# Reshaping an antibody Fv against an ArsR-type protein

The antibody covers two helices, the loop between them and part of a nearby strand, a surface where glutamates lie among hydrophobic side chains. This surface belongs to an HTH arsR-type domain-containing protein from Verrucomicrobiota.

Target sequence: MSQKQSPAALEKIARSFRALSEPTRLMLLQELKAGPMSVNELVEISGLSQANISKQLAVLRDEGFLDREQRGTAAIYSIGDPMVMELCKLMCEGMNRRAKERAIHFSI

Starting Fv: VH: QVHLVQSGAEVKKPGASVKVSCKASGYILVFTYWHWVRQAPGQRLEWMGWINTPTGRARYSQKFQDRVTITRDTSASTAYMELSSLRSEDTAVYYCALGDYGTPGYQLDIWGQGTMVTVSS VL: DIVMTQSPDSLAVSLGERATINCKSSQNPLSSGNGKPLVAWYQQKPGQPPKLLFYWTSKRASGVPDRFSGSGSGTDFTLTISSLQAEDVAVYYCHQGHGFIGTFGGGTKVEIK

In silico complex, binder last:
């Protein structure tokens, strides 16, 4: 962002970053990177409660990062805005570049 | 480039336990699935189980569920597989593997070199 | 656990000819999320760990030659080598991950006739 943003625009941008500032939500993005998953599948692989998983998915969906589709009794989530994965990739690349001197690797 | 280095060969007697380690070389993997797969000489591959790094959730094949425990040490980039009540038919090469992300994490494209475990009296 | 039944156990094919390996699952290994069968294929040469060829039935892993293809639906899955090369001599395994419990097929040894 090379130009000045209004306070209202900054708040919207900040809200989107806050949605990404939770390890559980980052894990969910990582799991959805390769394609859609049902809530039940996400519960099974994480071992977290359905209520927790549903709450975290809703936060991501409300910011446009995920799409939700009801298929019968199953709720199916997928990456909505593919730019969210590019943002996470950029963050990981930067962290890995800085961490080379400490032999730490980040990947999402 | 992630490389998996497994602990060395083991010789055990029936009834003992073995614990094999698998270390990701030079890096800490934050979000991944560590899988364990074994292969007895001349036999098929057998999937044993996985562990989810962030939560420590583990799932096991029905065949091994009563005797296998998979654990991880995230700070050491290391996973462990412990098999108890060893029998001669547990003689095999034991592999660790990592999958790419996503459902269900069974894209196992990074494998350790294998650890030979021999069970003999 | 879902049983994966591979056929044939061994296969002898002339160089440049088509090799076809079949795998049948005891249940439909379909993901409820992405709608794709959770089936993968691996190649294993002696003394080496397995090498991933395909996942989600037909998605090609990096570096896998175009002569390989994976296909299937329902409970029936196929790995095809359209023109067998000398370096393709190996044992091939199918694998499924439905319900996040994995199982391998029995393997198919591919040899040059």
């Amino acid at each position: 962002m090379s130009q000045k943003q209004s306070p209202a625009a900054l708040e919207k941008i900040a809200r989107s970053f806050r949605a990404l500032s939770e390890p559980t939500r980052l894990m969910l993005l990582q799991e959805l990177k390769a394609g859609p998953m049902s809530v039940n599948e996400l519960v099974e692989i994480s071992g977290l409660s359905q209520a927790n998983i549903s709450k975290q998915l809703a936060v991501l969906r409300d910011e446009g990062f995920l799409d939700r589709e009801q298929r019968g009794t199953a709720a199916i989530y997928s990456i909505g805005d593919p730019m969210v994965m590019e943002l996470c990739k950029l963050m990981c690349e930067g962290m890995n570049r800085r961490a080379k001197e400490r032999a730490i690797h980040f990947s999402i | 480039q992630v490389h998996l280095v497994q602990s060395g060969a083991e010789v055990k007697k029936p009834g003992a336990s073995v614990k094999v380690s698998c270390k990701a070389s030079g890096y800490i993997l934050v979000f991944t699935y560590w899988h364990w797969v074994r292969q007895a000489p001349g036999q098929r591959l057998e999937w044993m189980g996985w562990i989810n790094t962030p939560t420590g959730r583990a799932r096991y094949s029905q065949k091994f569920q009563d005797r296998v425990t998979i654990t991880r040490d995230t700070s050491a980039s290391t996973a462990y597989m412990e098999l108890s009540s060893l029998r001669s038919e547990d003689t095999a090469v034991y592999y660790c593997a990592l999958g790419d992300y996503g459902t269900p994490g069974y894209q196992l494209d990074i494998w350790g070199q294998g650890t030979m475990v021999t069970v003999s009296s | 656990d879902i049983v994966m039944t591979q056929s044939p156990d061994s296969l002898a094919v002339s160089l440049g000819e088509r090799a076809t390996i079949n795998c049948k699952s005891s249940q439909n290994p379909l993901s409820s999320g992405n709608g794709k069968p959770l089936v993968a294929w691996y190649q294993q040469k002696p003394g080496q760990p397995p090498k991933l060829l395909f996942y989600w039935t037909s998605k090609r892993a990096s570096g896998v030659p175009d002569r390989f293809s994976g296909s299937g639906s329902g409970t029936d899955f196929t790995l095809t080598i359209s023109s067998l090369q000398a370096e393709d001599v190996a044992v091939y395994y199918c694998h499924q991950g439905h319900g996040f419990i994995g199982t391998f097929g029995g393997g198919t040894k591919v040899e040059i006739k």

All structures and binding effects here are computed by a predictive model, not measured. Numbering is sequential along each chain. Antibody residues carry VH or VL, and unprefixed residues are the target's. Each mutant is built on and compared with the template, the best design so far.

## VH Ile28Asp + VH Gly102Phe + VL Gly33Asp

This mutant is predicted to bind far worse than the starting Fv. In the template, the backbone of VL Gly33 in CDR-L1 hydrogen-bonds to Glu41 and Arg71. VH Gly102 grazes the first helix, and VH Ile28 makes no lasting contact. The mutant cannot be placed reliably. An aspartate near Glu41 might be repelled, but no substitution is isolated.

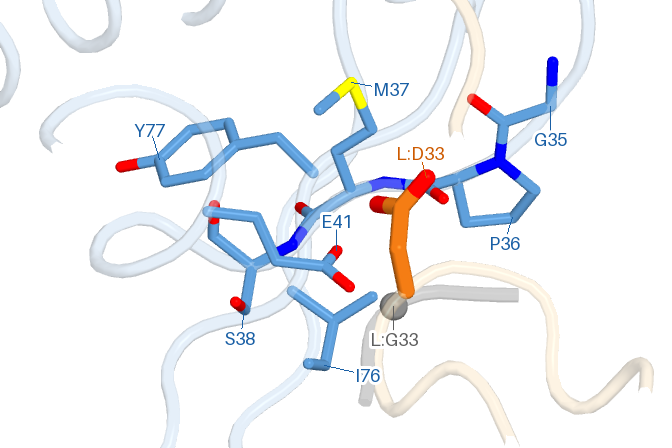
VL Gly33Asp overlaid on the template's pose near Met37 and Glu41, with the old side chain gray, the new one orange and target residues blue. Each close-up shows one of several predicted models, with close polar atoms joined by dashes; the discussion ignores those that don't recur across predictions.

## VH Arg59Tyr + VL Phe100Leu

The pair gives a far poorer predicted binder. VH Arg59 forms a salt bridge with Glu44, while VL Phe100 in CDR-L3 rests against Glu41, Glu44 and Ile45. No dependable pose emerges, but losing the charge or the ring could loosen the hold on this helix.

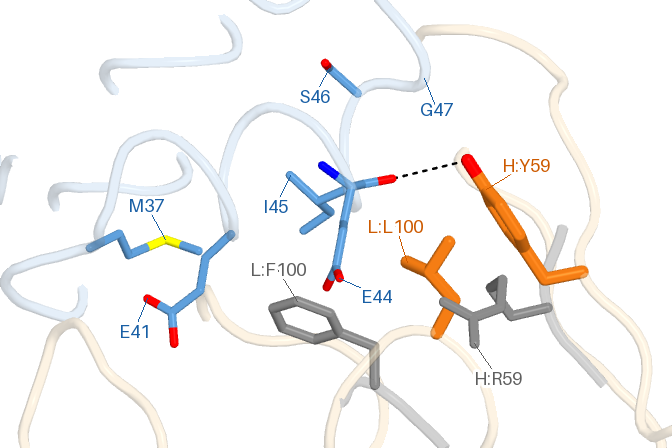
VH Arg59Tyr and VL Phe100Leu beside Glu41, Glu44 and Ile45.

## VH Tyr27Trp + VL Asn34Trp

With these tryptophans, the Fv is predicted to bind much worse. VL Asn34 lies against Pro36, their backbones hydrogen-bonded, whereas VH Tyr27 has no stable contact. The mutant's position is uncertain, and either bulky ring might distort its loop.

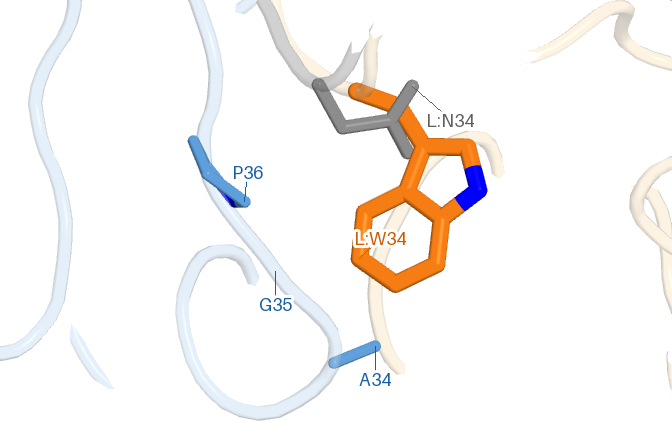
VL Asn34Trp beside Ala34, Gly35 and Pro36.

## VH Thr103Ile + VL Gly33Ile

The result is a much poorer predicted binder. Both sites face the region around the target's loop: VH Thr103 touches Met37, and VL Gly33 bonds to Glu41 and Arg71. Without a trustworthy pose, the contacts do not explain the loss.

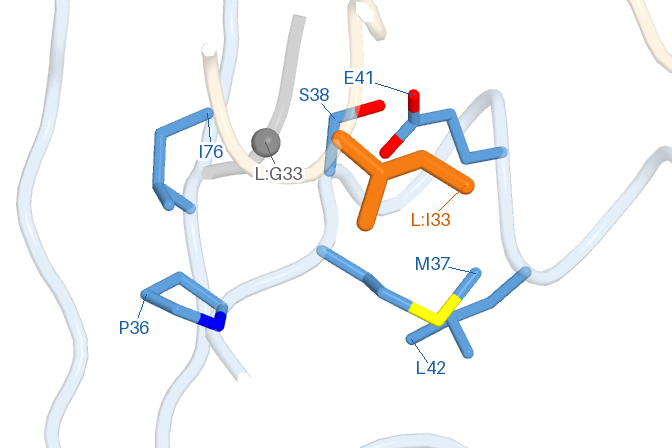
VL Gly33Ile overlaid on the template's pose near Pro36, Met37 and Ile76.

## VH Tyr101Arg + VL Gly33Ala

This combination is predicted to bind worse. It removes the VH Tyr101 ring from Gln30 and Lys33 and adds a methyl group at VL position 33. The new complex is too uncertain to show which matters.

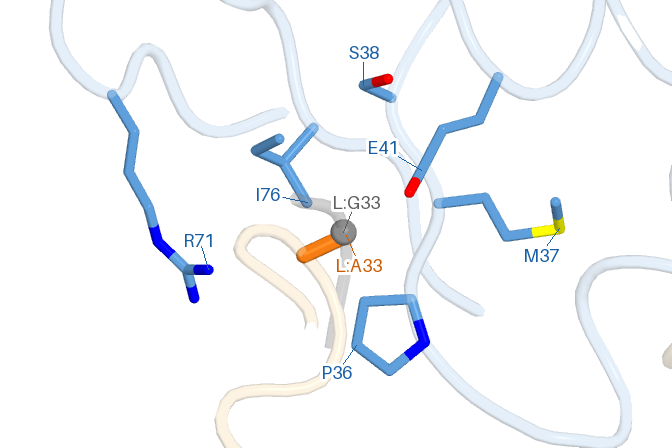
VL Gly33Ala among Pro36, Met37, Glu41 and Arg71.

## VH Gly105Arg + VL Gly33Ala

This mutant is a better predicted binder and becomes the template. VH Gly105 in CDR-H3 has no lasting contact, but the arginine hydrogen-bonds to the Glu31 backbone and leans on Met37. VL Ala33 keeps the backbone bond to Arg71, gives up the one to Glu41, and nestles against Pro36, Met37 and Ile76, a nonpolar patch suited to a methyl group.

Nearby, VL Phe100 replaces VH Thr103 against Met37, and VL Ser32 trades its bond to Ser38 for a backbone bond to Arg71. The same alanine appears in the previous mutant, so its partner substitution evidently matters.

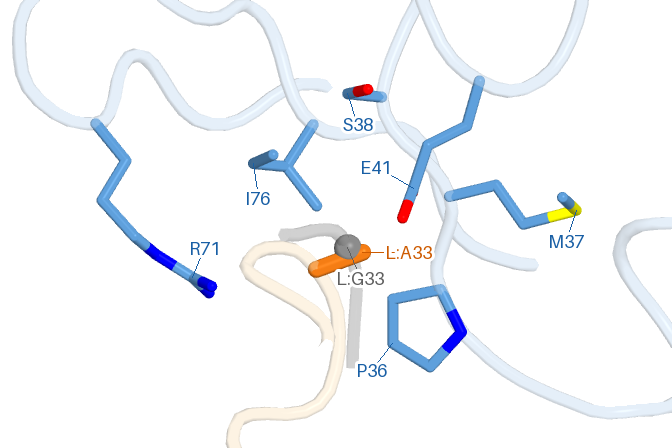
VL Gly33Ala with Pro36, Met37, Arg71 and Ile76.

## VH Gly102Asp + VL Trp56Phe

Against the new template, this pair is predicted to bind worse. VL Trp56 rests on Ala34, which the smaller phenylalanine hardly reaches. VH Asp102 only brushes Lys33 and Ala34, where glycine has no steady contact. Hydrogen bonds from VH Asn52 to Ile45 and from VL Ser32 to Arg71 also disappear, perhaps outweighing some new CDR-H3 packing.

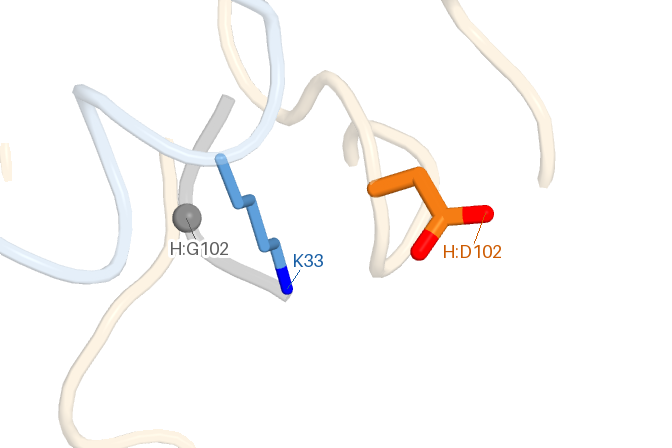
VH Gly102Asp near Lys33, with the template overlaid on the mutant's pose.

## VH Tyr101Arg + VH Gln107Leu + VL Ala33Ile

Together these make a far poorer predicted binder. VH Tyr101 now only skims Gln30 and Lys33, and VH Gln107 has no stable contact, leaving VL Ala33 as the only closely engaged site of the three. No reliable pose emerges, so the cause stays open.

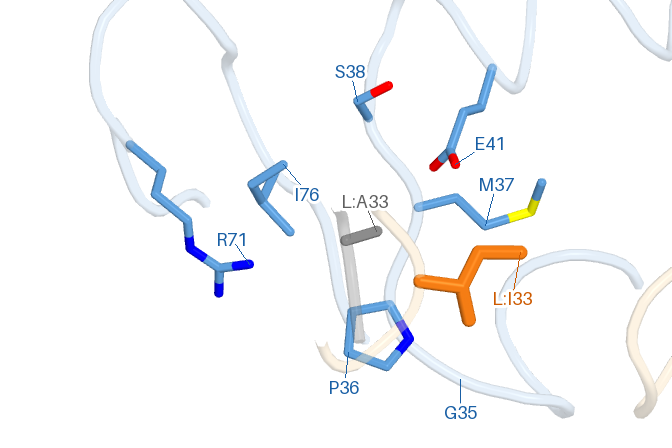
VL Ala33Ile overlaid on the template's pose near Pro36, Met37 and Ile76.

## VH Arg57Lys + VL Gly99Phe + VL Phe100Lys

This mutant is predicted to bind far worse. VH Arg57 engages both the charge and the backbone of Glu44, which VL Gly99 just grazes. VL Phe100 covers Met37, Glu41, Glu44 and Ile45. The mutant's placement is unclear, but lysine is plausibly a poor substitute for that ring, despite the nearby acids.

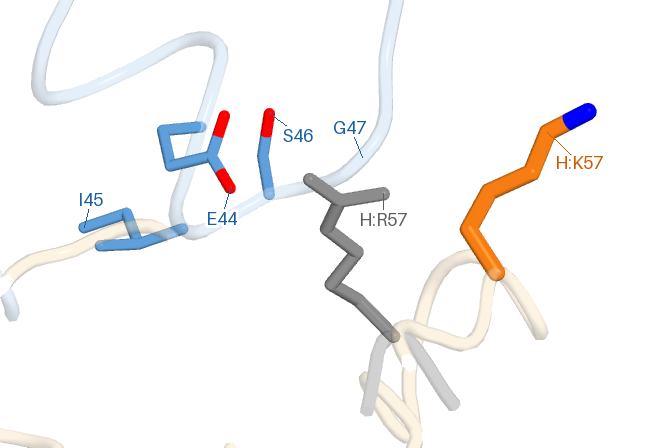
VH Arg57Lys beside Glu44, Ile45, Ser46 and Gly47.

## VH Tyr101Arg + VL Pro37Asn

Predicted binding is about the same, and the template stays. The faint contacts of VH Tyr101 vanish with arginine, and neither residue at VL position 37 steadily touches the target, although VL Asn34 gains packing against Pro36. This suggests that VH Tyr101Arg alone need not account for the earlier losses.

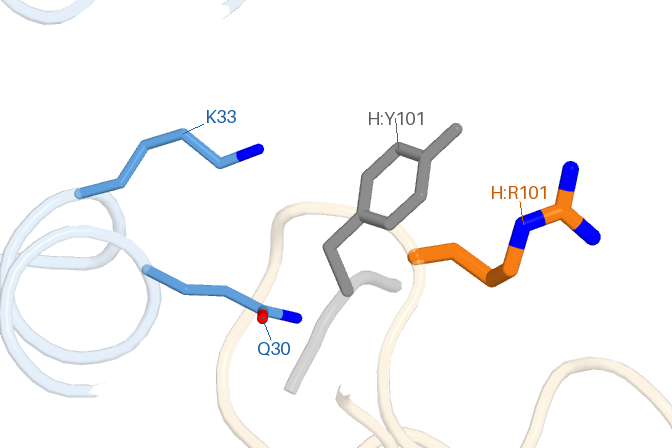
VH Tyr101Arg near Gln30 and Lys33.

## VH Phe31Tyr + VL Ala33Ile

A much poorer predicted binder results. VH Phe31 sits against Leu26, Met27 and Gln30, and VL Ala33 against the patch around Met37. Burying a tyrosine hydroxyl could be costly, but there is no credible pose to confirm it.

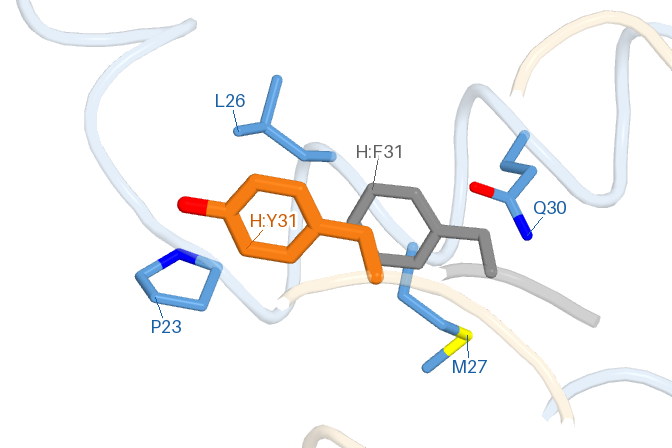
VH Phe31Tyr beside Leu26, Met27 and Gln30.

## VL Gly99Ser + VL Phe100Leu

These CDR-L3 substitutions leave the Fv predicted to bind far worse. They alter the glycine beside Glu44 and the ring over Met37 and Ile45, and the complex becomes uncertain. Every mutant lacking VL Phe100 fares badly, which suggests the ring matters, though it is never changed alone.

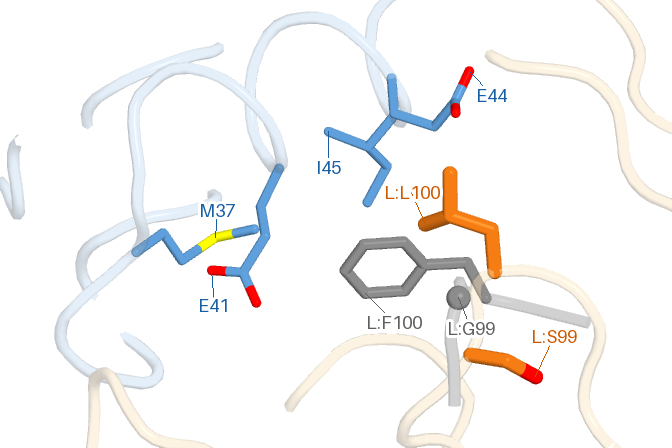
VL Gly99Ser and VL Phe100Leu with Met37, Glu41, Glu44 and Ile45.

## VH Asn52Tyr + VH Arg57Asn + VL Ser32Glu

This mutant is predicted to bind better, and all three substitutions enter the template. Where VH Asn52 in CDR-H2 bonds to the Ile45 backbone, tyrosine spans both helices, contacting Met27, Glu31, Ile45 and Ser46 and hydrogen-bonding to Glu31. VH Asn57 loses the arginine's salt bridge but bonds to the backbones of Glu44 and Ile45. VL Glu32 retains the serine's backbone bond to Arg71.

The tyrosine's broad reach may offset the packing that VH Phe31 loses on Leu26 and Met27, and VL Trp56 on Ala34, but the gain belongs to the set.

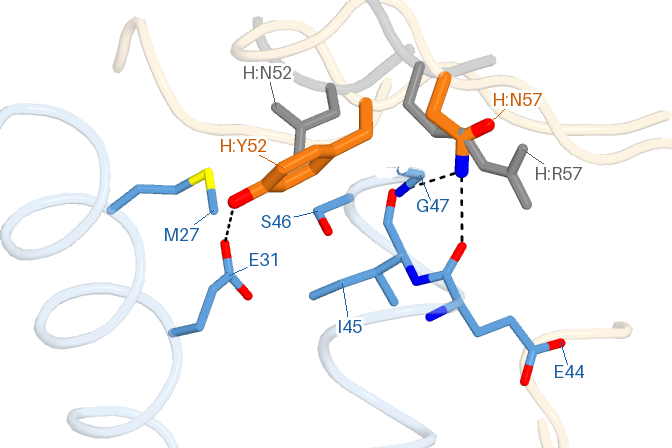
VH Asn52Tyr and VH Arg57Asn with Met27, Glu31, Glu44 and Ile45.

## VH Trp50Glu + VH Thr55Ile + VL Ala33Glu

The Fv becomes a far poorer predicted binder. In the template, VH Trp50 covers Ile45, VH Thr55 bonds to the Ser46 backbone, and VL Ala33 meets Pro36, Met37 and Ile76. No convincing pose is found. The glutamates would probably put charge against nonpolar groups on an already acidic surface, and isoleucine lacks threonine's hydroxyl.

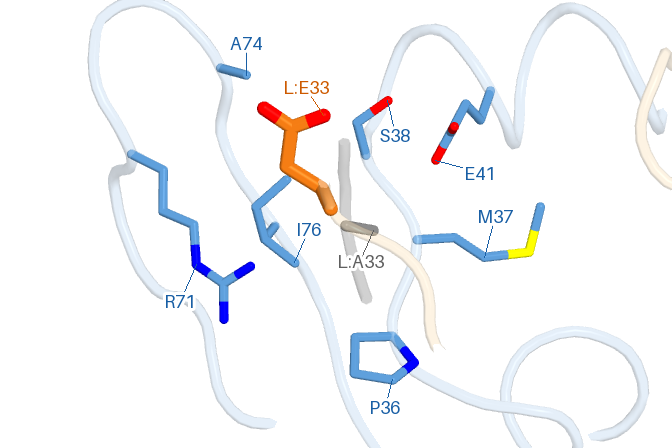
VL Ala33Glu among Pro36, Met37, Glu41 and Ile76.

## VH Tyr52Glu + VH Asn57Ser

This pair is predicted to bind much worse. Glutamate replaces the ring bridging the helices and could repel Glu31, while serine may be too short to keep the asparagine's bonds to Glu44 and Ile45. Both are inferences, since the mutant has no settled pose.

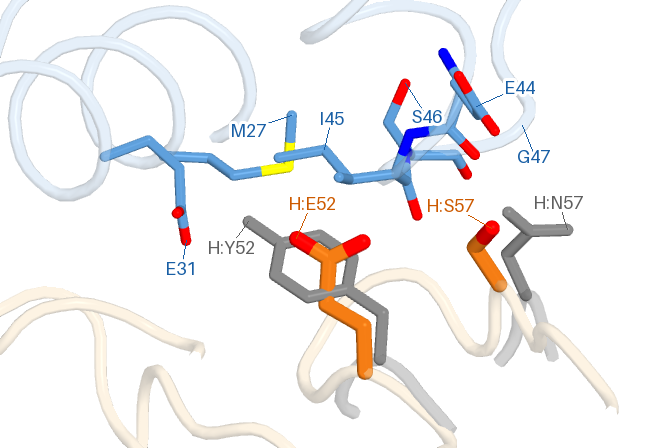
VH Tyr52Glu and VH Asn57Ser overlaid on the template's pose near Glu31, Glu44 and Ile45.

## VH Tyr33Ile + VL Ala33Ile

The two isoleucines give a better predicted binder, which becomes the template. VH Ile33 keeps the tyrosine's contact with Ile45 but drops its hydrogen bond to Glu31, against which VH Thr32 now settles. VL Ile33 preserves the alanine's contacts and extends to Ser38 and Glu41. VL Glu32 exchanges its bond to Arg71 for one to Ser38.

Isoleucine at VL position 33 also appears in three far poorer predicted binders. It can evidently fit, so its value seems to depend on the surrounding sequence.

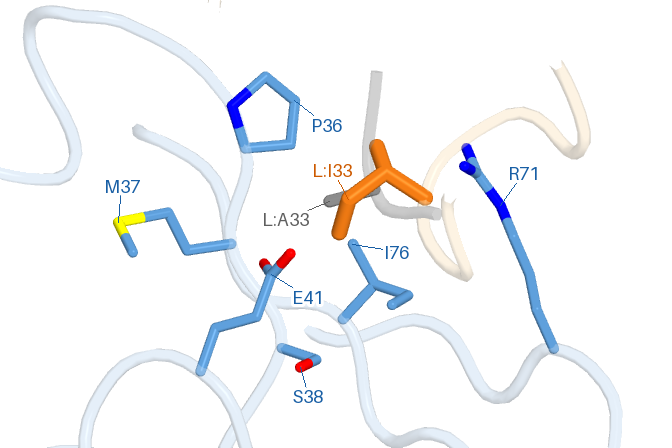
VL Ala33Ile with Pro36, Met37, Ser38, Glu41 and Ile76.

## What this target wants from a binder

The best design overall carries VH Tyr33Ile + VH Asn52Tyr + VH Arg57Asn + VH Gly105Arg + VL Ser32Glu + VL Gly33Ile. It is predicted to bind far better than the starting Fv, with a confidently modelled interface.

Final Fv: VH: QVHLVQSGAEVKKPGASVKVSCKASGYILVFTIWHWVRQAPGQRLEWMGWIYTPTGNARYSQKFQDRVTITRDTSASTAYMELSSLRSEDTAVYYCALGDYGTPRYQLDIWGQGTMVTVSS VL: DIVMTQSPDSLAVSLGERATINCKSSQNPLSEINGKPLVAWYQQKPGQPPKLLFYWTSKRASGVPDRFSGSGSGTDFTLTISSLQAEDVAVYYCHQGHGFIGTFGGGTKVEIK

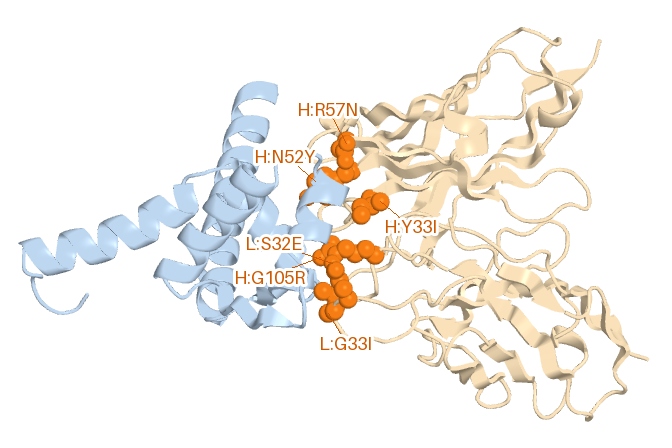
The whole final complex, with the target pale blue, the Fv pale orange and side chains that differ from the start as orange spheres.

The predictions favor hydrophobic cover for Ile45, supplied by VH Ile33, VH Trp50, VH Tyr52 and VL Phe100. They also favor a nonpolar side chain at VL position 33, alanine or isoleucine according to context, resting on Pro36, Met37 and Ile76 while its backbone bonds to Arg71.

Around these patches, the favored design supplies polar partners. Glu31 takes hydrogen bonds from VH Thr32 and VH Tyr52 and a salt bridge from VH Arg105, while Glu44 pairs with VH Arg59. The short side chains of VH Thr55 and VH Asn57 suit the backbone from Glu44 to Ser46.

The predictions argue against replacing VL Phe100 and against acids at VH positions 50 and 52 or VL position 33. Acid is not excluded everywhere, since VL Glu32 is tolerated close to Glu41. Every substitution is tested in company, so these preferences apply most safely to combinations.